Scientist: The target is a CSD domain-containing protein: MATGVVKWWNSEKGYGFIQVDDGSPDIFVHFSGLQTGQNGLEENQKVEFVVSQGTRGAQAVEVRALD

The starting antibody Fv, numbered sequentially along its heavy (H:) and light (L:) chains, is: VH: EVQLVQSGAEVKKPGESLKISCKGSGYTNTYYMIGWVRQMPGKGLEWMGLIFQYDGGTEYSPSFQGQVTISADKSITTAYLQWSSLKASDTAMYYCARIQLTEEELKISWGQGTLVTVSS VL: DIVMTQTPLSSPVTLGQPASISCRSSQSLRLYENVYFLSWLQQRPGQPPRLLIYYASDRKSGVPDRFSGSGAGTDFTLKISRVEAEDVGVYYCMQEFELNWTFGGGTKVEIK

Predicted structure:
């Protein structure tokens, strides 16, 4: 389980990028990678996630907002 | 800048084994995958499979499952494509590609290709 | 497997004239709303492939603006507004919708 901060989210395209807290590269997140009940993300939102294999390299899955 | 250098051309006989390499430079993260693409003489591109550098997971195209082995050595940023027993129909150009979706754009860097010729 | 069908197989073009290449997928490549996992590659003679366009219409940095991609669902088009000598080669559509990527059969663009 990793943590980060939403760098940006495009609600029209259903994807964005997360700045990873440990200094790893920014990671792609798609709407389908959000946890059930998470309907989108917002800039500067704190999140937790899992790094997974996407069709084009790493992506974040099981993404949810933290308080 | 990312560069991929593939091992040199190979001339082999049917039944021999072969392991070709794809060595990367200019990157230090593991958020990418290395894909392998076959191009038979005068033909189009065929996806063979990939290795995800983050966890070492592999996925194969159904046509290549059980026909080749994809592996990597992360300590030297090198991916491998391997046959246990070559066939004449394995004669082709083989490309590796480093694939990573970044914030800026989709990045695909290609190796120069390795020509494999399998003949009696 | 997602089957990608390209037409035409060969596109001889007078220098400076447009070219248009069609690609159809056997199923929708739609990720979300108007986002499609469809890319276009160029392979010049004797060279590895080169990414031109991804997300159906997003041009890779360094690719001239005479190249444009369009389409939705299962039907996609690559256009070259004014073909130059350096555009000779084979063009492939490619889907990244699944981990098992598939390519169209290719379209050879050549100067007549």
């Amino acid at each position: 389980m990793a943590t980060g901060v939403v760098k940006w989210w495009n609600s029209e395209k259903g994807y964005g990028f997360i700045q990873v807290d440990d200094g790893s590269p920014d990671i792609f997140v798609h709407f389908s990678g959000l946890q059930t009940g998470q309907n989108g993300l917002e800039e500067n939102q704190k999140v937790e996630f899992v790094v997974s294999q996407g069709t084009r390299g790493a992506q974040a899955v099981e993404v949810r907002a933290l308080d | 800048e990312v560069q991929l250098v593939q091992s040199g051309a190979e001339v082999k006989k049917p039944g021999e084994s072969l392991k070709i390499s794809c060595k990367g430079s200019g990157y230090t993260n593991t958020y990418y995958m290395i894909g392998w693409v076959r191009q038979m003489p005068g033909k189009g591109l065929e996806w063979m499979g990939l290795i995800f550098q983050y966890d070492g997971g592999t996925e194969y195209s159904p046509s290549f499952q059980g026909q080749v082995t994809i592996s990597a050595d992360k300590s030297i940023t090198t991916a491998y494509l391997q046959w246990s027993s070559l066939k004449a129909s394995d004669t082709a150009m083989y490309y590796c590609a480093r694939i990573q979706l970044t914030e800026e754009e989709l990045k695909i860097s290609w190796g120069q290709g390795t020509l494999v010729t399998v003949s009696s | 497997d997602i089957v990608m069908t390209q037409t035409p197989l060969s596109s001889p073009v007078t220098l400076g004239q447009p070219a248009s290449i069609s690609c159809r997928s056997s199923q929708s490549l739609r990720l979300y709303e108007n986002v499609y996992f469809l890319s276009w590659l160029q392979q010049r003679p004797g060279q590895p492939p080169r990414l031109l366009i991804y997300y159906a219409s997003d041009r890779k940095s360094g690719v001239p603006d005479r190249f444009s991609g369009s389409g939705a669902g299962t039907d996609f088009t690559l256009k070259i507004s004014r073909v130059e000598a350096e555009d000779v080669g084979v063009y492939y559509c490619m889907q990244e919708f699944e981990l098992n990527w598939t390519f169209g059969g290719g379209t050879k663009v050549e100067i007549k």

Colleague: The structures and outcomes here are computed predictions, judged at the binding interface, rather than measurements.

Scientist: What does H:F52→T do in CDR-H2?

Colleague: The prediction stays about level. The ring lies against target S52, Q53, G57 and A58, while threonine reaches only Q53 but hydrogen-bonds to it. New polar contacts may offset the lost packing. The starting design remains the template.

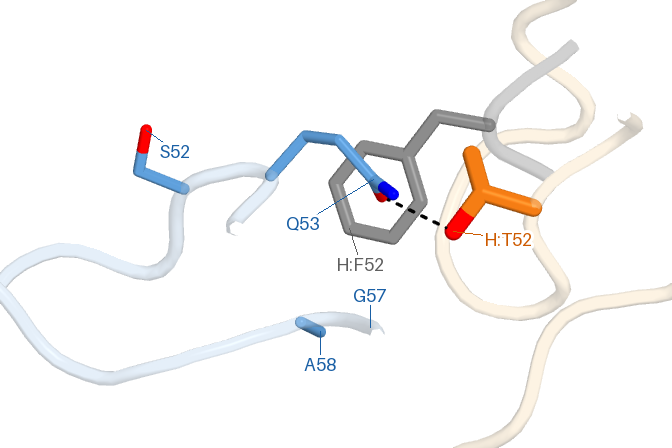
H:F52→T beside target S52, Q53, G57 and A58, with the old side chain gray, the new orange and target residues blue. These views use one predicted model apiece and draw its polar contacts as dashes; the discussion ignores those that don't recur across predictions.

Scientist: And H:Y31→K, in CDR-H1?

Colleague: It comes out far behind in the prediction. Tyrosine rests against target P25, I27 and A58, with a backbone hydrogen bond to A58. The lysine variant cannot be placed reliably, but a charge probably suits this largely nonpolar patch poorly.

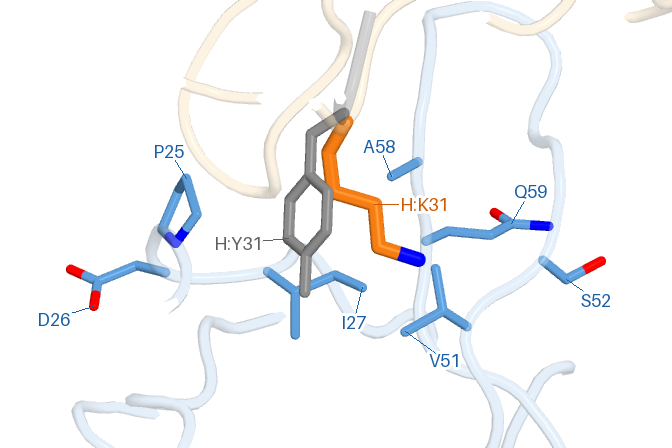
H:Y31→K laid onto the template's pose, near target P25, I27 and A58.

Scientist: What about H:E59→H, in CDR-H2?

Colleague: Predicted binding is essentially unchanged. Glutamate only grazes target Q53 and histidine finds no lasting contact, so little seems at stake.

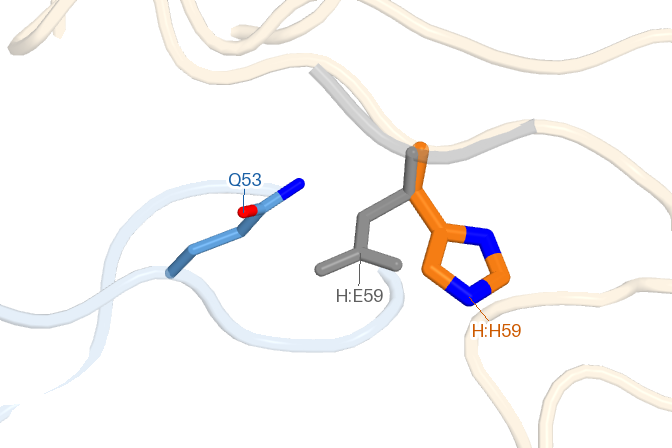
H:E59→H near target Q53.

Scientist: How does H:F52→I fare?

Colleague: It roughly ties with the template. Isoleucine keeps only target Q53 of the ring's partners, and backbone bonds to target A58 and R56 disappear elsewhere. A new salt bridge from L:D58 to target K13 may help compensate.

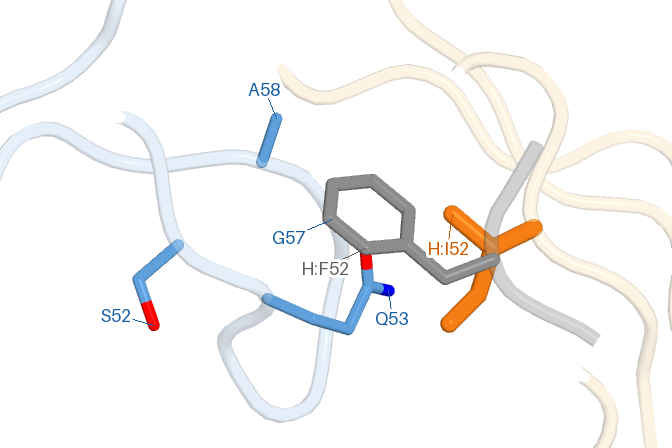
H:F52→I beside target S52, Q53, G57 and A58.

Scientist: And L:W101→I, in CDR-L3?

Colleague: It lands about even. Tryptophan donates a hydrogen bond to the backbone of target T55, which isoleucine's side chain cannot do. H:F52 also loses packing, but salt bridges form to target K13 and R56, perhaps balancing the losses.

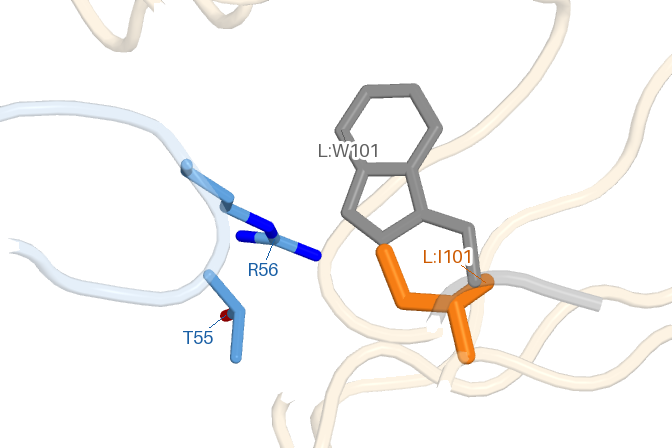
L:W101→I beside target T55 and R56.

Scientist: What happens with H:L106→P, in CDR-H3?

Colleague: That is a far poorer predicted binder. Leucine sits against target R56, while the variant has no dependable placement. Proline restricts the backbone and might distort the loop.

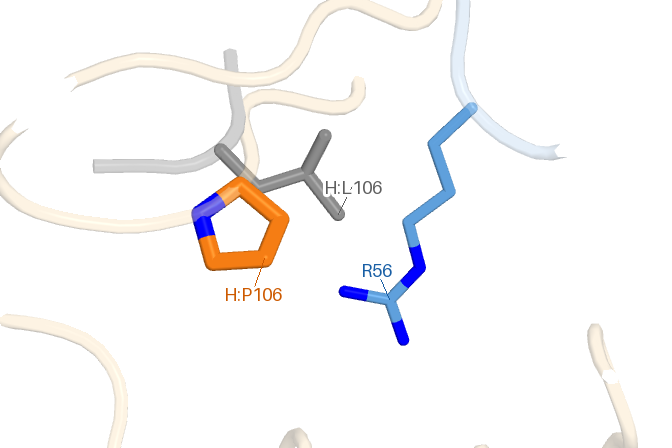
H:L106→P near target R56.

Scientist: And L:Y55→R, in CDR-L2?

Colleague: The prediction puts it far behind. Tyrosine touches target Y15 and R56 and hydrogen-bonds to the latter. The variant's pose is uncertain, though a positive charge beside target R56 would plausibly be repelled.

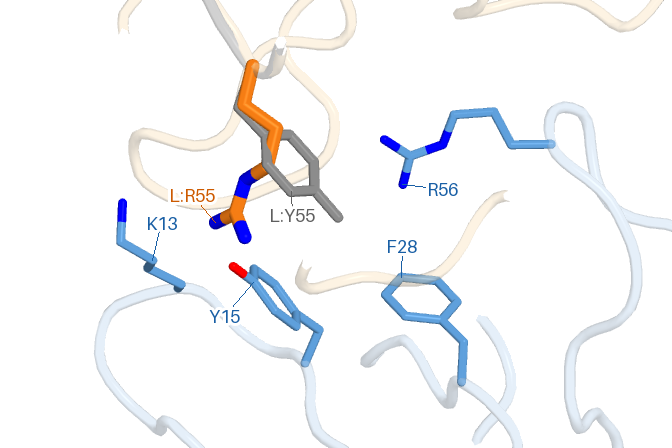
L:Y55→R laid onto the template's pose, near target Y15 and R56.

Scientist: What does H:M33→N do in CDR-H1?

Colleague: It comes out ahead in the prediction and becomes the template. Methionine lies along target T55, R56 and G57, whereas asparagine hydrogen-bonds to target Q53 and the backbone of G54. A short amide seems well matched to the accessible polar groups around this glycine-rich loop.

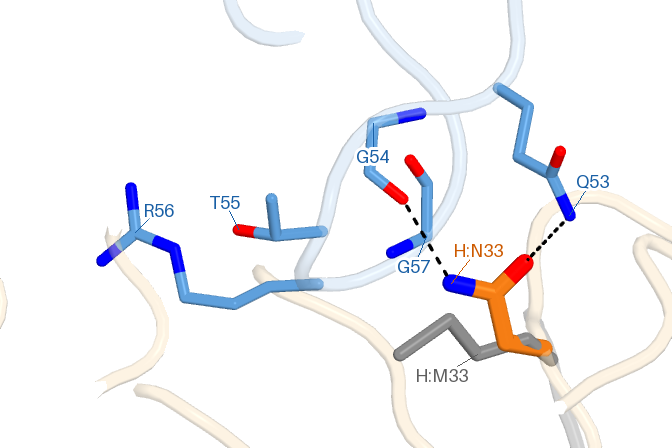
H:M33→N beside target Q53 through G57.

Scientist: How about L:E96→D, in CDR-L3?

Colleague: Predicted binding holds steady, so the template keeps glutamate. Both acids touch target R56 and bond to target T55 through their own backbone. Aspartate adds a salt bridge to R56, with no evident net benefit.

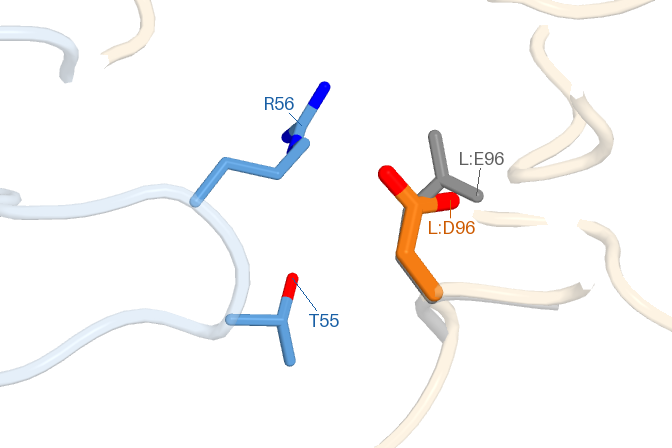
L:E96→D beside target T55 and R56.

Scientist: And L:Y32→S, in CDR-L1?

Colleague: This step gives a better predicted binder and is carried forward. Tyrosine spreads over target E12, K13, G14 and F31, while serine hydrogen-bonds to the K13 backbone. A well-placed hydroxyl may suit this charged loop better than a bulky ring.

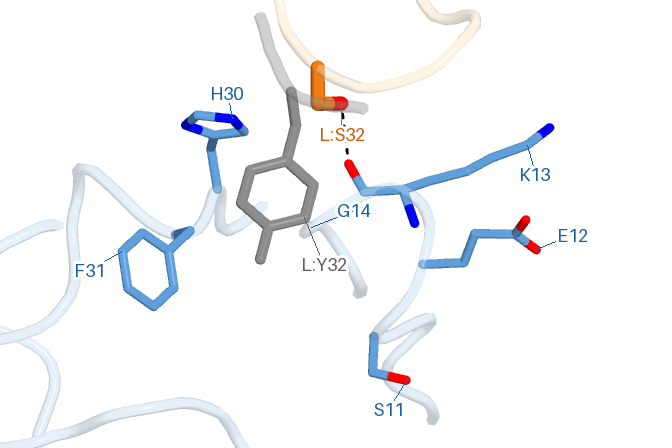
L:Y32→S beside target E12, K13, G14 and F31.

Scientist: What about H:N29→V, in CDR-H1?

Colleague: It falls far behind in the prediction. Asparagine rests against target P25, but valine only brushes P25 and D26. Although contacts appear elsewhere, H:Y31 loses target S24, V51 and its backbone bond to A58, suggesting that the branched side chain unsettles the loop.

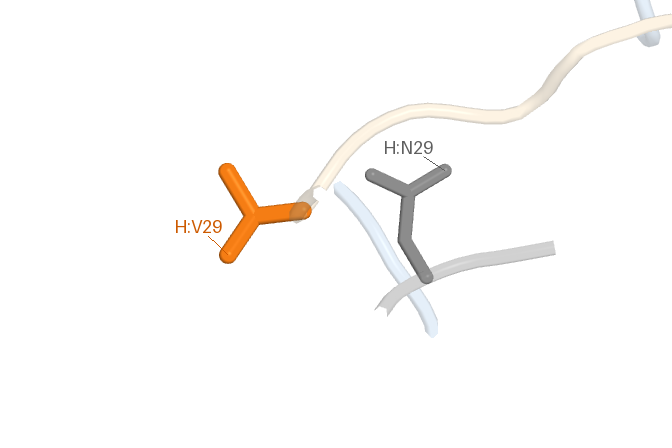
H:N29→V with the old binder laid onto the new pose and no target residue close enough to draw.

Scientist: How does L:F37→L fare in CDR-L1?

Colleague: The prediction places it ahead, and the change joins the template. Both side chains meet target R56, and L:L31 gains a backbone hydrogen bond to target H30. The smaller leucine may let the loop settle while preserving the packing.

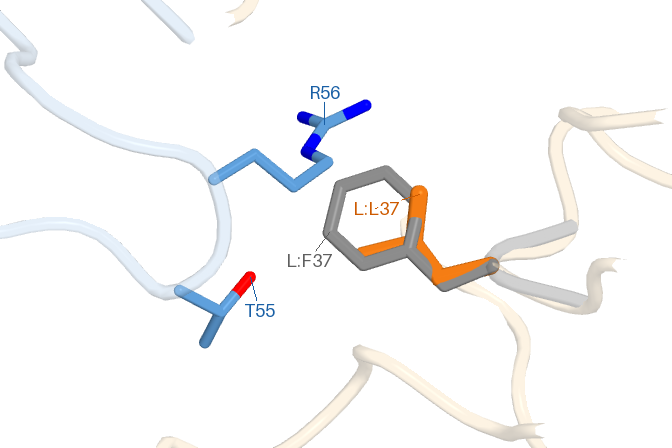
L:F37→L beside target T55 and R56.

Scientist: And H:L106→H?

Colleague: It is a much poorer predicted binder. Histidine still touches target R56, and the only loss is a hydrogen bond the template has between L:S32 and target H30. The contacts do not readily explain so large a drop.

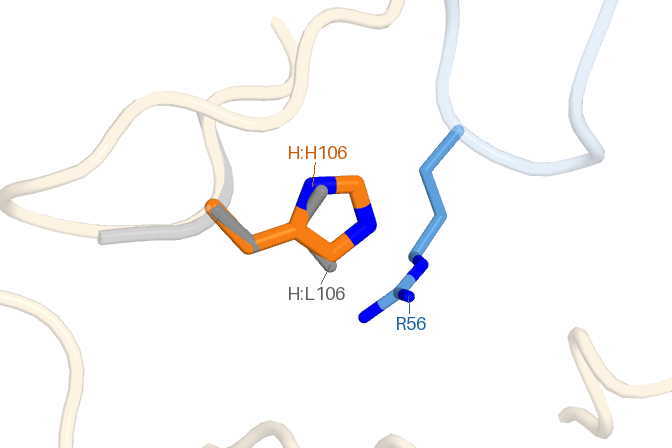
H:L106→H beside target R56.

Scientist: What does L:F97→H do in CDR-L3?

Colleague: It makes no appreciable difference to the prediction. Either ring merely skims target T55, so the position appears peripheral.

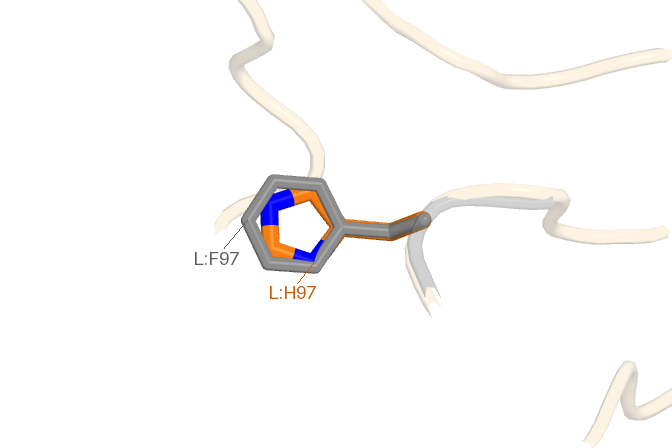
L:F97→H, with no target residue close enough to draw.

Scientist: What about H:F52→R?

Colleague: It ends up far behind in the prediction. Phenylalanine now covers target S52, Q53 and A58, and the variant has no trustworthy pose. Since threonine and isoleucine are tolerated in the starting design, arginine's length or charge is a likelier cause than losing the ring.

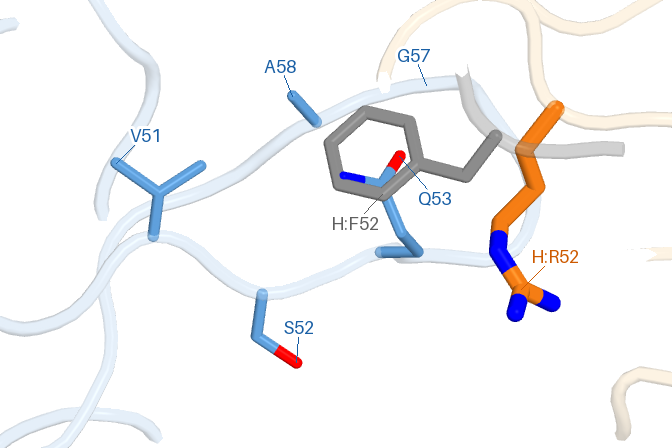
H:F52→R near target S52, Q53 and A58.

Scientist: And H:L101→Y, in CDR-H3?

Colleague: A far poorer predicted binder results. Leucine nestles among target F17, F28 and R56, with a backbone-to-backbone bond to R56. The variant's placement is unclear, but tyrosine may be too bulky or polar for that space.

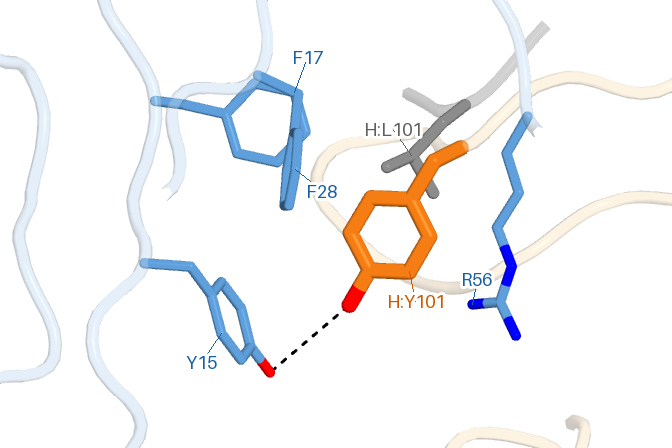
H:L101→Y near target Y15, F17, F28 and R56.

Scientist: How does H:E59→D fare?

Colleague: It stays about level with the template. The faint contact with target Q53 fades, as with histidine, apparently at little cost.

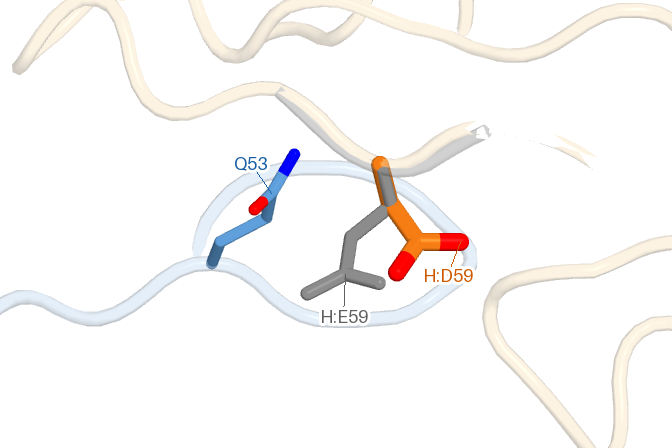
H:E59→D near target Q53.

Scientist: Which design is best overall?

Colleague: The one carrying H:M33→N/L:Y32→S/L:F37→L comes out far ahead of the start in the prediction, with a confidently modelled interface. Its sequence is: VH: EVQLVQSGAEVKKPGESLKISCKGSGYTNTYYNIGWVRQMPGKGLEWMGLIFQYDGGTEYSPSFQGQVTISADKSITTAYLQWSSLKASDTAMYYCARIQLTEEELKISWGQGTLVTVSS VL: DIVMTQTPLSSPVTLGQPASISCRSSQSLRLSENVYLLSWLQQRPGQPPRLLIYYASDRKSGVPDRFSGSGAGTDFTLKISRVEAEDVGVYYCMQEFELNWTFGGGTKVEIK

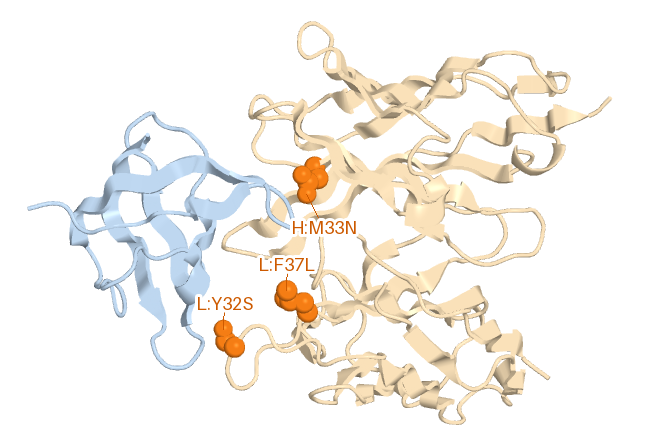
The final complex, with the target pale blue, the binder pale orange and side chains that differ from the start as orange spheres.

Scientist: What does this target want from a binder?

Colleague: The predictions favor surrounding target R56 with aliphatic side chains at H:I99, H:L101, H:L106 and L:L37, plus a hydrogen bond from L:Y55. H:L101 also fits against target F17 and F28, while aromatic H:Y31 covers target P25, I27 and A58, with H:N29 alongside. H:E103 bonds to target K7 and W8, though no step tests it.

At H:N33 and L:S32, they favor small polar side chains that hydrogen-bond to the backbone of target loops. H:E59 and L:F97 look permissive, and H:F52 tolerates the smaller neutral residues tried. They disfavor positive charges in place of H:Y31, H:F52 or L:Y55, valine at H:N29, tyrosine at H:L101, and proline or histidine at H:L106.